# Mutating a helical minibinder against an Olsenella DUF5055 protein

A methionine lies amid the binding site on the DUF5055 domain-containing protein from Olsenella. Leucines and a proline extend this nonpolar patch, and lysines and acidic residues border it. An 80-residue minibinder was mutated against this surface. All structures and changes in binding described here came from computation, with no laboratory measurement.

Target sequence: MAEKKKQDEYKPIDELDGIDRVVIECDGKEHVARFTRDSVRKMERGGFKPTMIADFLDGSLTGLEDLVSKFILPAFQLDEPGMRFDEAVELFSAIEDKDELLKALMTLYLRPAKAIMENPTTTGRAKFRLV

Starting binder: SDEEDEREDDRIINALWDILFAAIGVRRNGGSADDVEYFLREFLRLSAKVKSRASQYFSAVFSSIMAKLLRRAREKEEAQ

This is the structural model for those sequences.
Amino acid sequence: MAEKKKQDEYKPIDELDGIDRVVIECDGKEHVARFTRDSVRKMERGGFKPTMIADFLDGSLTGLEDLVSKFILPAFQLDEPGMRFDEAVELFSAIEDKDELLKALMTLYLRPAKAIMENPTTTGRAKFRLV
Amino acid sequence: SDEEDEREDDRIINALWDILFAAIGVRRNGGSADDVEYFLREFLRLSAKVKSRASQYFSAVFSSIMAKLLRRAREKEEAQ
């Protein structure tokens, strides 16, 4: 009786609230990168726009450093607020499939705005008309 | 059906991601602005098939990134 209630109260990691994340294993240590509506809002209030990705990926050193400081590092800092730029550069440098990492992170970044544009799942809760 | 439209939209969005990163890769490896423009044209053709508003929002953001990639590639060629 009590043991079943304890297990029912514990939710394993595979029953998360639907927030997706990227987990990077490097030198036996796991690092989590993700975005939330609030973290995306803070980034955009700080001047970040998704089209800046085109500027960051122009083949320049400073472009890559801006990619890390303005996009990659904020994603890691959500769960590791003490992560520094040089550590994020090292993690990004160690990833072999950088394009797939960027695809995943850009998908996570855009998800809050996508959710605003989606229709309600069960009902249309509000309507408008022009007057 | 709405579920089939969502699955088709998801397939299209995955293909649009592939096109975007192909264009980034070509530019990063010294490919021409014309090569980037080819990928933008393929991108726009495929993105026109996306049906849902949420998926259309994704494709519009990707389209803006693609257009900027092309603009930067042309600027680089003109500076050389």
């Amino acid at each position: 009786m009590a043991e079943k209630k304890k297990q029912d109260e514990y939710k394993p990691i595979d029953e998360l609230d639907g927030i997706d994340r990227v987990v990077i294993e490097c030198d036996g240590k796991e690092h989590v990168a993700r975005f939330t509506r609030d973290s995306v809002r803070k980034m955009e209030r700080g001047g970040f726009k998704p089209t800046m990705i085109a500027d960051f990926l122009d083949g320049s050193l400073t472009g890559l450093e801006d990619l890390v400081s303005k996009f990659i590092l904020p994603a890691f800092q959500l769960d590791e607020p003490g992560m520094r730029f040089d550590e994020a550069v090292e993690l990004f440098s160690a990833i072999e499939d950088k394009d797939e990492l960027l695809k995943a992170l850009m998908t996570l970044y855009l998800r809050p705005a996508k959710a605003i544009m989606e229709n309600p799942t069960t009902t249309g809760r509000a309507k408008f008309r022009l007057v | 059906s709405d579920e089939e439209d969502e699955r088709e939209d998801d397939r299209i969005i995955n293909a649009l991601w592939d096109i975007l990163f192909a264009a980034i890769g070509v530019r990063r490896n010294g490919g021409s602005a014309d090569d980037v423009e080819y990928f933008l044209r393929e991108f726009l053709r495929l993105s026109a098939k996306v049906k849902s508003r949420a998926s259309q929002y994704f494709s519009a953001v990707f389209s803006s990134i693609m257009a900027k990639l092309l603009r930067r590639a042309r600027e680089k060629e003109e500076a050389q």

Binder helix 1 laid Trp17 and Phe21 along the target helix bearing Lys103 and Met106. Binder helix 3 ran from target Glu118, past Leu110 and Pro50, to Asp55. Each step was made on the current lead, the best design up to that point, and compared with it.

## Step 1: tryptophan 17 to phenylalanine and phenylalanine 21 to asparagine

These mutations produced a large predicted loss, and the starting design remained the current lead. Binder Trp17 had covered target Lys103 and Met106, while binder Phe21 had rested against target Asp99, Leu102 and Lys103. The variant could not be placed reliably, so its contacts were unknown. Shrinking one ring and replacing the other with a polar amide probably removed too much nonpolar surface from helix 1.

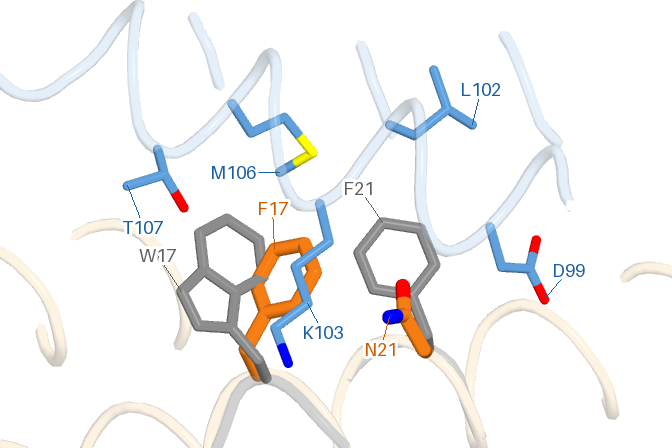
Tryptophan 17 to phenylalanine and phenylalanine 21 to asparagine, overlaid on the earlier pose, with old side chains gray, new ones orange, and target Asp99, Leu102, Lys103 and Met106 blue. Only one of the repeated predictions is pictured each time, with dashes for its possible hydrogen bonds; some don't hold up in repeat predictions, and the text doesn't count them.

## Step 2: asparagine 14 to lysine and arginine 53 to proline

The calculation favored this pair, and both mutations were carried forward. On helix 1, Asn14 had grazed target Lys103, whereas Lys14 found no lasting partner. On helix 3, Arg53 had brushed target Met117, and Pro53 brushed both that residue and target Asn119. Such faint contacts did not explain the gain, although proline can stabilize the beginning of a helix.

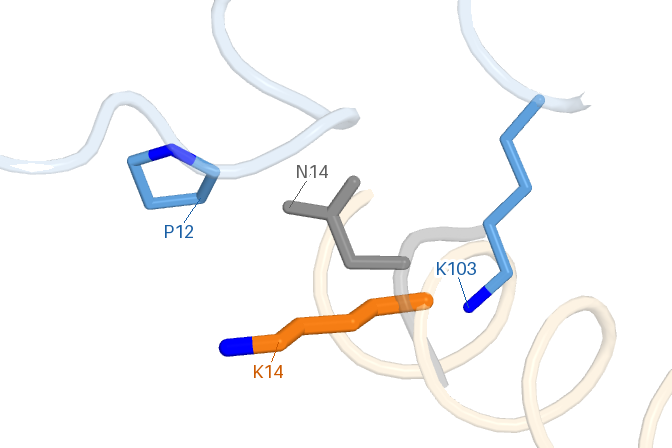
Asparagine 14 to lysine, with target Pro12 and Lys103.

## Step 3: phenylalanine 58 to glutamate

Predicted binding was improved, and this variant became the current lead. Phe58, on binder helix 3, had lain against target Leu110 and Lys114. Glu58 stayed against the lysine and formed a salt bridge with it, pairing opposite charges as the ring could not.

Nearby, binder Tyr57 gained contact with target Lys114 and binder Pro53 with target Glu118, while binder Ala54 traded its packing against Glu118 for a backbone hydrogen bond. The gain could have come from the new charge, the removal of the ring or this local resettling.

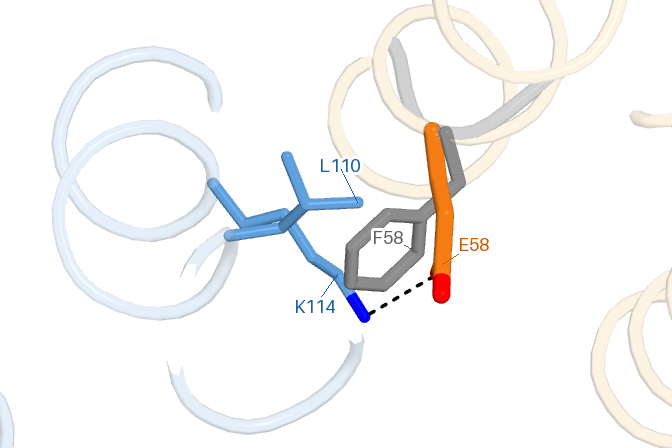
Phenylalanine 58 to glutamate, with target Leu110 and Lys114.

## Step 4: glutamate 58 to proline

Predicted binding was essentially unchanged, so Glu58 was retained. Binder Pro58 lacked the salt bridge and only skimmed target Leu110 and Lys114. The recent changes around target Glu118 were reversed, but binder Tyr57 reached target Leu110 and binder Arg28 reached target Gly59. The salt bridge thus appeared replaceable, suggesting that removing the bulky ring had mattered in the previous step.

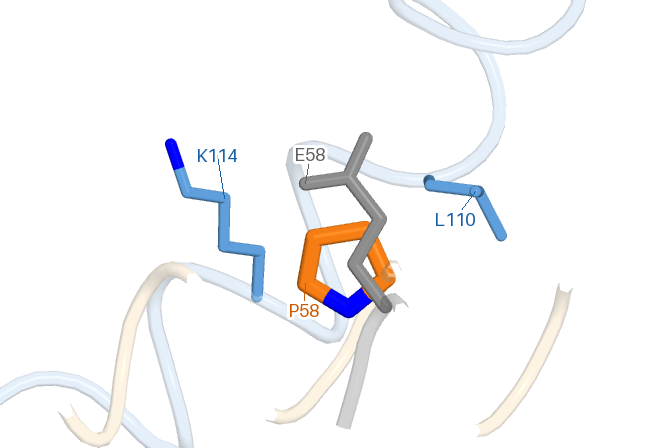
Glutamate 58 to proline, beside target Leu110 and Lys114.

## Step 5: glutamate 6 to leucine and isoleucine 24 to serine

This helix 1 pair was computed to be unfavorable and was discarded. Binder position 6 had no persistent contact in either form. Binder Ile24, however, had nestled against target Leu57, which the short, polar Ser24 scarcely reached. Loss of this hydrophobic pairing was the likelier cause, though the mutations were not tested separately.

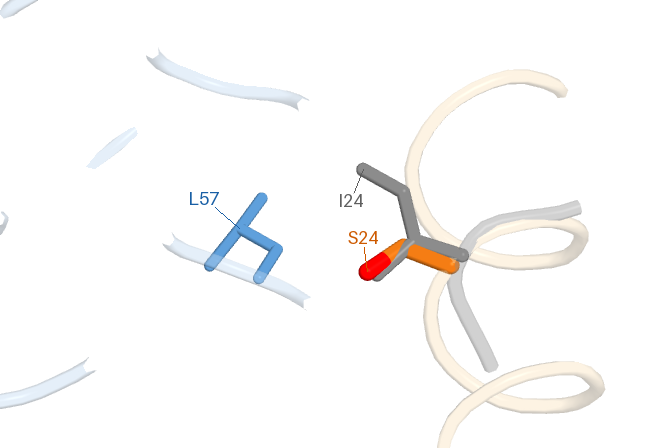
Isoleucine 24 to serine, with target Leu57.

## Step 6: valine 61 to tryptophan and arginine 72 to histidine

The variant was inferior by the score and was set aside. In the middle of binder helix 3, Val61 had fitted against target Pro50 and Leu110; Trp61 kept both and added target Thr51. Farther along, His72 offered target Asp55 a hydrogen bond and packing in place of the salt bridge from Arg72. The indole may have been too large for its site, or the mostly neutral histidine a poorer partner for aspartate.

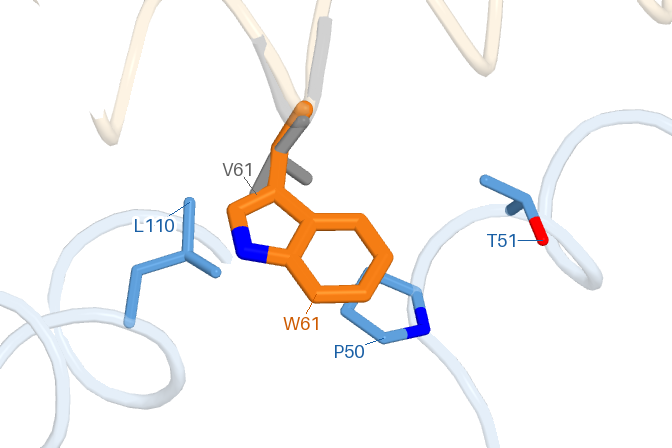
Valine 61 to tryptophan, among target Pro50, Thr51 and Leu110.

## Step 7: tryptophan 17 to arginine and lysine 76 to arginine

A predicted gain followed, and both mutations entered the current lead. Binder Arg17 gave up the tryptophan's contact with target Met106 but kept Lys103, reached Leu16 and hydrogen-bonded to Thr107. Arginine can serve both purposes because its long aliphatic stem ends in a polar group. Meanwhile, binder Phe21 and Phe62 closed against target Met106, keeping the methionine covered.

Near the end of helix 3, Arg76 lightly touched target Asp58, where Lys76 had lacked a stable partner. The contacts pointed toward position 17 as the larger influence, but no variant isolated it.

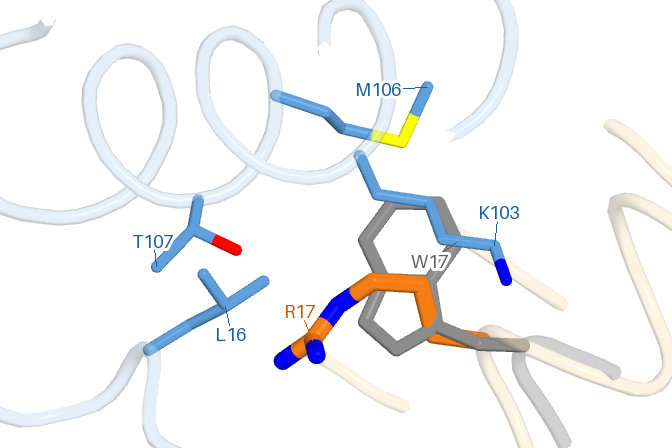
Tryptophan 17 to arginine, with target Leu16, Lys103, Met106 and Thr107.

## Step 8: arginine 17 to tyrosine and arginine 72 to lysine

The calculation showed no clear preference, and the current lead stood. Binder Tyr17 exchanged target Leu16 for Met106 while still touching Lys103 and hydrogen-bonding to Thr107. Binder Lys72 preserved the salt bridge to target Asp55, though not the one Arg72 had by now formed with target Asp58. Each replacement apparently conserved enough of its predecessor's chemistry.

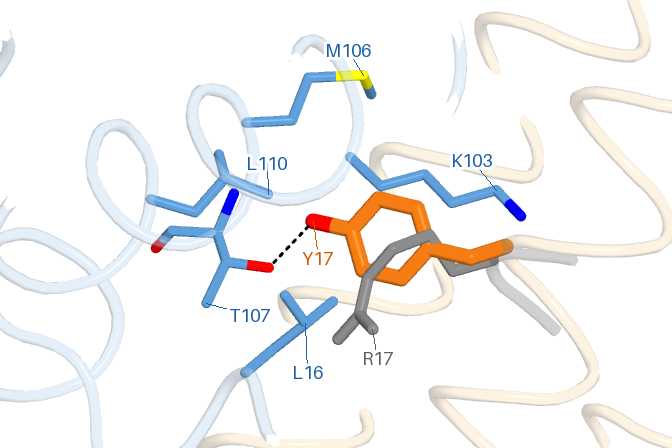
Arginine 17 to tyrosine, near target Leu16, Lys103, Met106 and Thr107.

## Step 9: leucine 20 to threonine and isoleucine 65 to glutamate

Predicted binding was reduced, and neither mutation was kept. Leu20 on binder helix 1 and Ile65 on helix 3 had converged on target Met106, with Ile65 also meeting target Pro50 and Ala54. Thr20 fell out of contact, while Glu65 lay against target Thr51 and hydrogen-bonded to the backbone of target Ile53 and Ala54. Binder Phe21 and Phe62 also lost the methionine. The new polar bonds probably could not repay the breakup of this hydrophobic cluster.

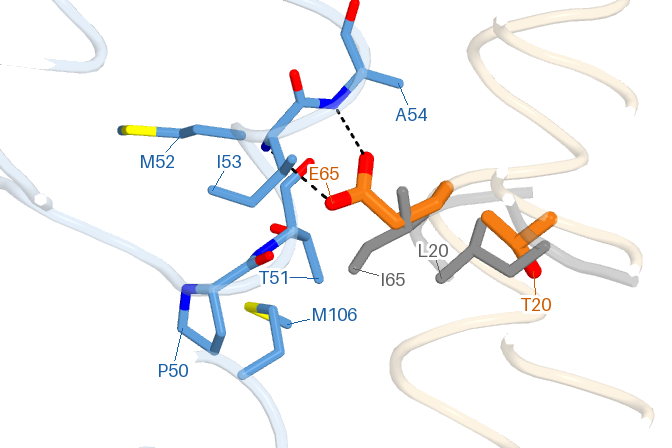
Isoleucine 65 to glutamate and leucine 20 to threonine, with target Pro50 through Ala54 and Met106.

## Step 10: glutamate 58 to tryptophan and valine 61 to tryptophan

The double mutation was strongly disfavored by the calculation and was dropped. Binder Trp58 spread over target Thr107, Leu110 and Lys114, forfeiting the salt bridge. Binder Trp61 added target Met106 and Tyr109 to the valine's partners. Elsewhere, however, binder Arg17 lost target Leu16, and binder Arg72 lost its bridge to target Asp58. The large rings may have disturbed how the helices sat. Both variants carrying Trp61 had now fared poorly despite its broader contacts.

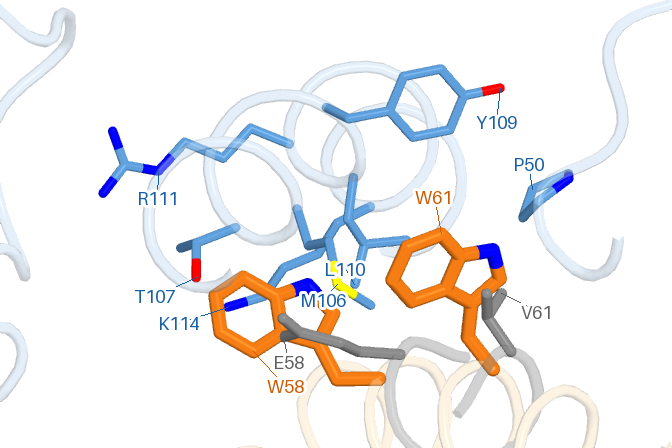
Glutamate 58 to tryptophan and valine 61 to tryptophan, with target Pro50, Met106, Thr107, Tyr109, Leu110 and Lys114.

## Step 11: aspartate 18 to glutamate and phenylalanine 62 to proline

The result was a large predicted loss, leaving the current lead in place. Binder Glu18 maintained the aspartate's salt bridge with target Lys103, but its longer side chain approached the like charge of target Glu100. Binder Pro62 lost the phenylalanine's contact with target Met106. Proline also lacks the backbone amide hydrogen needed in mid-helix, so it may have distorted helix 3. Repulsion, lost packing and distortion could all have contributed.

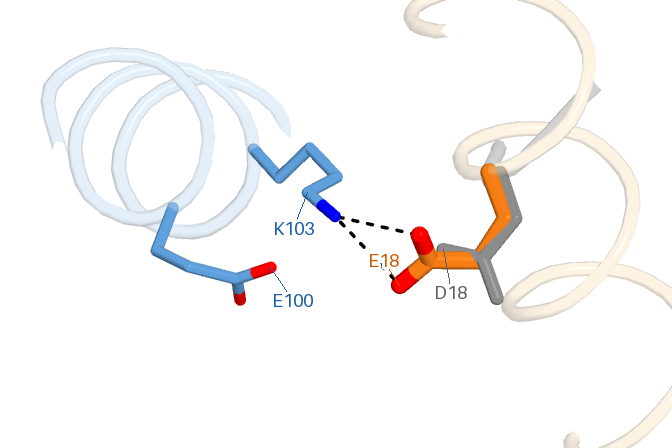
Aspartate 18 to glutamate, beside target Glu100 and Lys103.

## Step 12: lysine 14 to aspartate and lysine 68 to arginine

These mutations were computed to be about neutral and were not adopted. Binder Lys14, which in the current lead rested against target Asp14, gave way to an aspartate that just grazed target Ile13. On helix 3, Arg68 lost the lysine's contact with target Thr51 but kept target Ala54 and the salt bridge to Asp55. Charge reversal seemed tolerable at peripheral position 14, and either basic residue appeared to serve at 68.

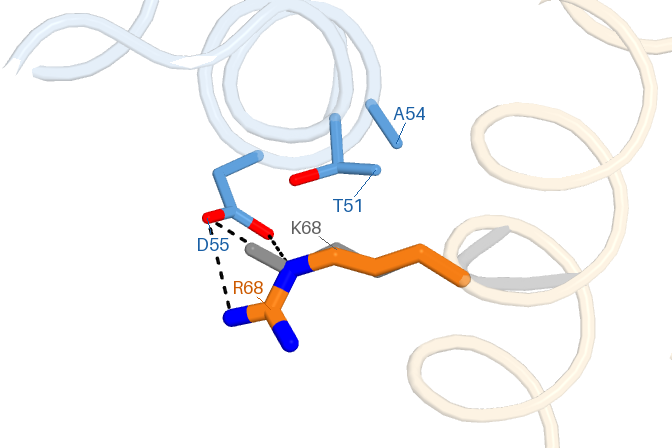
Lysine 68 to arginine, with the old binder overlaid on the new pose beside target Thr51, Ala54 and Asp55.

## Step 13: arginine 28 to lysine and glutamate 58 to glutamine

The calculation disfavored this pair, so the current lead was retained. Arg28 on binder helix 1 had formed a salt bridge with target Asp99, whereas the shorter Lys28 only brushed target Leu57, Gly59 and Asp99. Binder Gln58 replaced the bridge to target Lys114 with a hydrogen bond and lost contact with Leu110. Since proline had been tolerated at 58 without a bridge, the loss plausibly reflected position 28 or the removal of both ion pairs together.

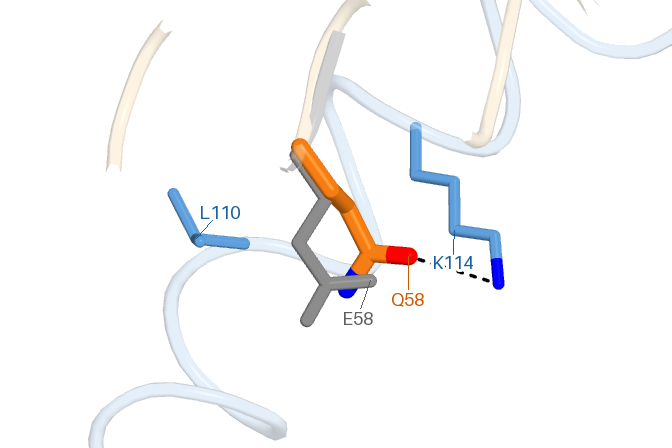
Glutamate 58 to glutamine, with target Leu110 and Lys114.

## Step 14: lysine 14 to asparagine and tyrosine 57 to tryptophan

Predicted binding stayed about the same, and the variant was not carried forward. Binder Asn14 remained against target Asp14 and hydrogen-bonded to its backbone. On helix 3, Trp57 kept the tyrosine's contacts with target Ala113, Lys114 and Met117 and added Leu110. This position apparently had room for a larger ring but drew no evident benefit from it.

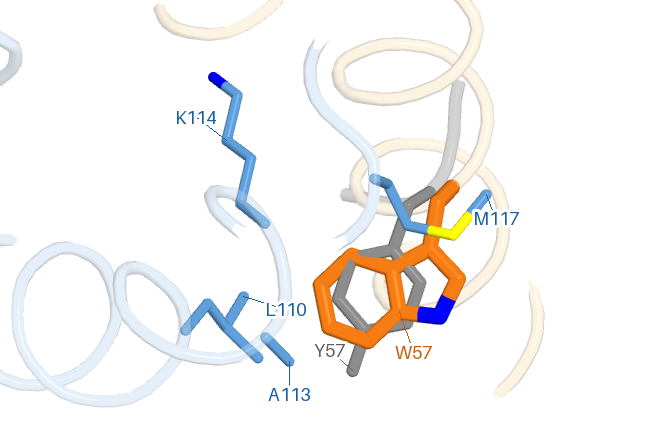
Tyrosine 57 to tryptophan, with target Leu110, Ala113, Lys114 and Met117.

## Step 15: arginine 17 to histidine and leucine 69 to isoleucine

The variant was comparable by the score, and the current lead stayed. Binder His17 lay against target Lys103 and Met106, without the arginine's Leu16 contact or Thr107 hydrogen bond. That bond therefore seemed dispensable. On helix 3, Ile69 met target Ala54 just as Leu69 had, in keeping with their similar size and hydrophobicity.

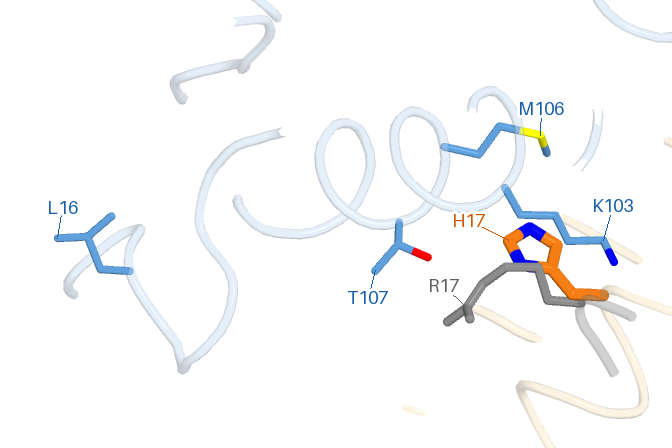
Arginine 17 to histidine, near target Leu16, Lys103, Met106 and Thr107.

## Step 16: phenylalanine 21 to glutamate and alanine 54 to phenylalanine

Predicted binding was sharply reduced, and both mutations were rejected. Binder Glu21 formed a salt bridge with target Lys103 but abandoned Leu102 and Met106, placing its charge beside target Asp99 and Glu100. Binder Phe54 kept the alanine's contact with target Lys114 but lost Glu118. Binder Glu58 and Phe62 also lost packing against the target. An acid at the hydrophobic patch, added bulk near the start of helix 3, or both could have been responsible.

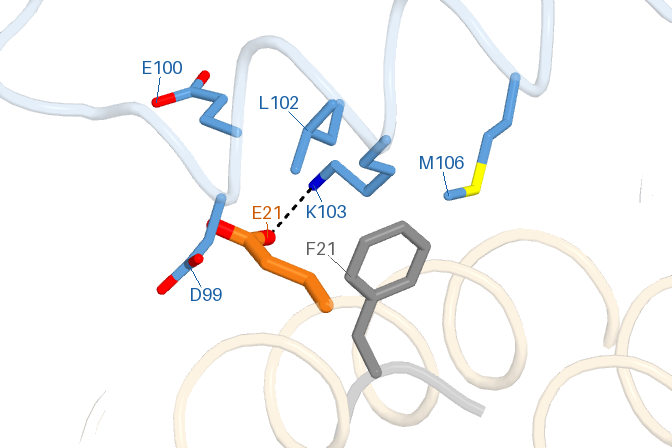
Phenylalanine 21 to glutamate, with target Asp99, Glu100, Leu102, Lys103 and Met106.

## The resulting design

The best design overall came from step 7. It carried asparagine 14 to lysine, tryptophan 17 to arginine, arginine 53 to proline, phenylalanine 58 to glutamate and lysine 76 to arginine. Its predicted binding was greatly improved over the start, and its interface was modelled with confidence.

Final binder: SDEEDEREDDRIIKALRDILFAAIGVRRNGGSADDVEYFLREFLRLSAKVKSPASQYESAVFSSIMAKLLRRAREREEAQ

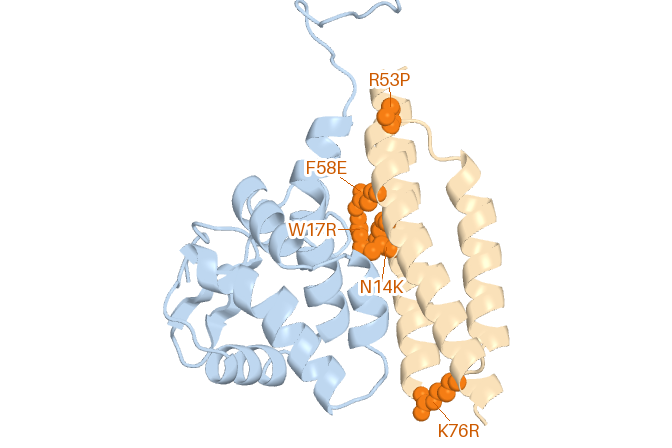
The whole final complex, with the target pale blue, the binder pale orange and side chains that differ from the start as orange spheres.

## What the predictions favored against this target

The predictions favored a hydrophobic center, with binder Leu20, Phe21, Phe62 and Ile65 around target Met106, binder Ile24 against target Leu57, and a compact binder Val61 against target Pro50 and Leu110. Around it, the preferred design paired charges: binder Asp18 with target Lys103, binder Arg28 with target Asp99, and basic residues at binder 68 and 72 with target Asp55.

Some binder positions allowed a choice. Arginine, tyrosine and histidine performed similarly at 17, as did tyrosine and tryptophan at 57. At 58, glutamate was favored over phenylalanine, and proline did about as well as glutamate.

Because most mutations came in pairs, the cautions about individual binder positions remained inferences. The predictions argued against polar replacements at 20, 21, 24 and 65, large rings at 54, 58 and 61, proline at 62, and weakening several salt bridges at once. Added contacts brought no predicted gain when the nonpolar cover over target Met106 was broken up.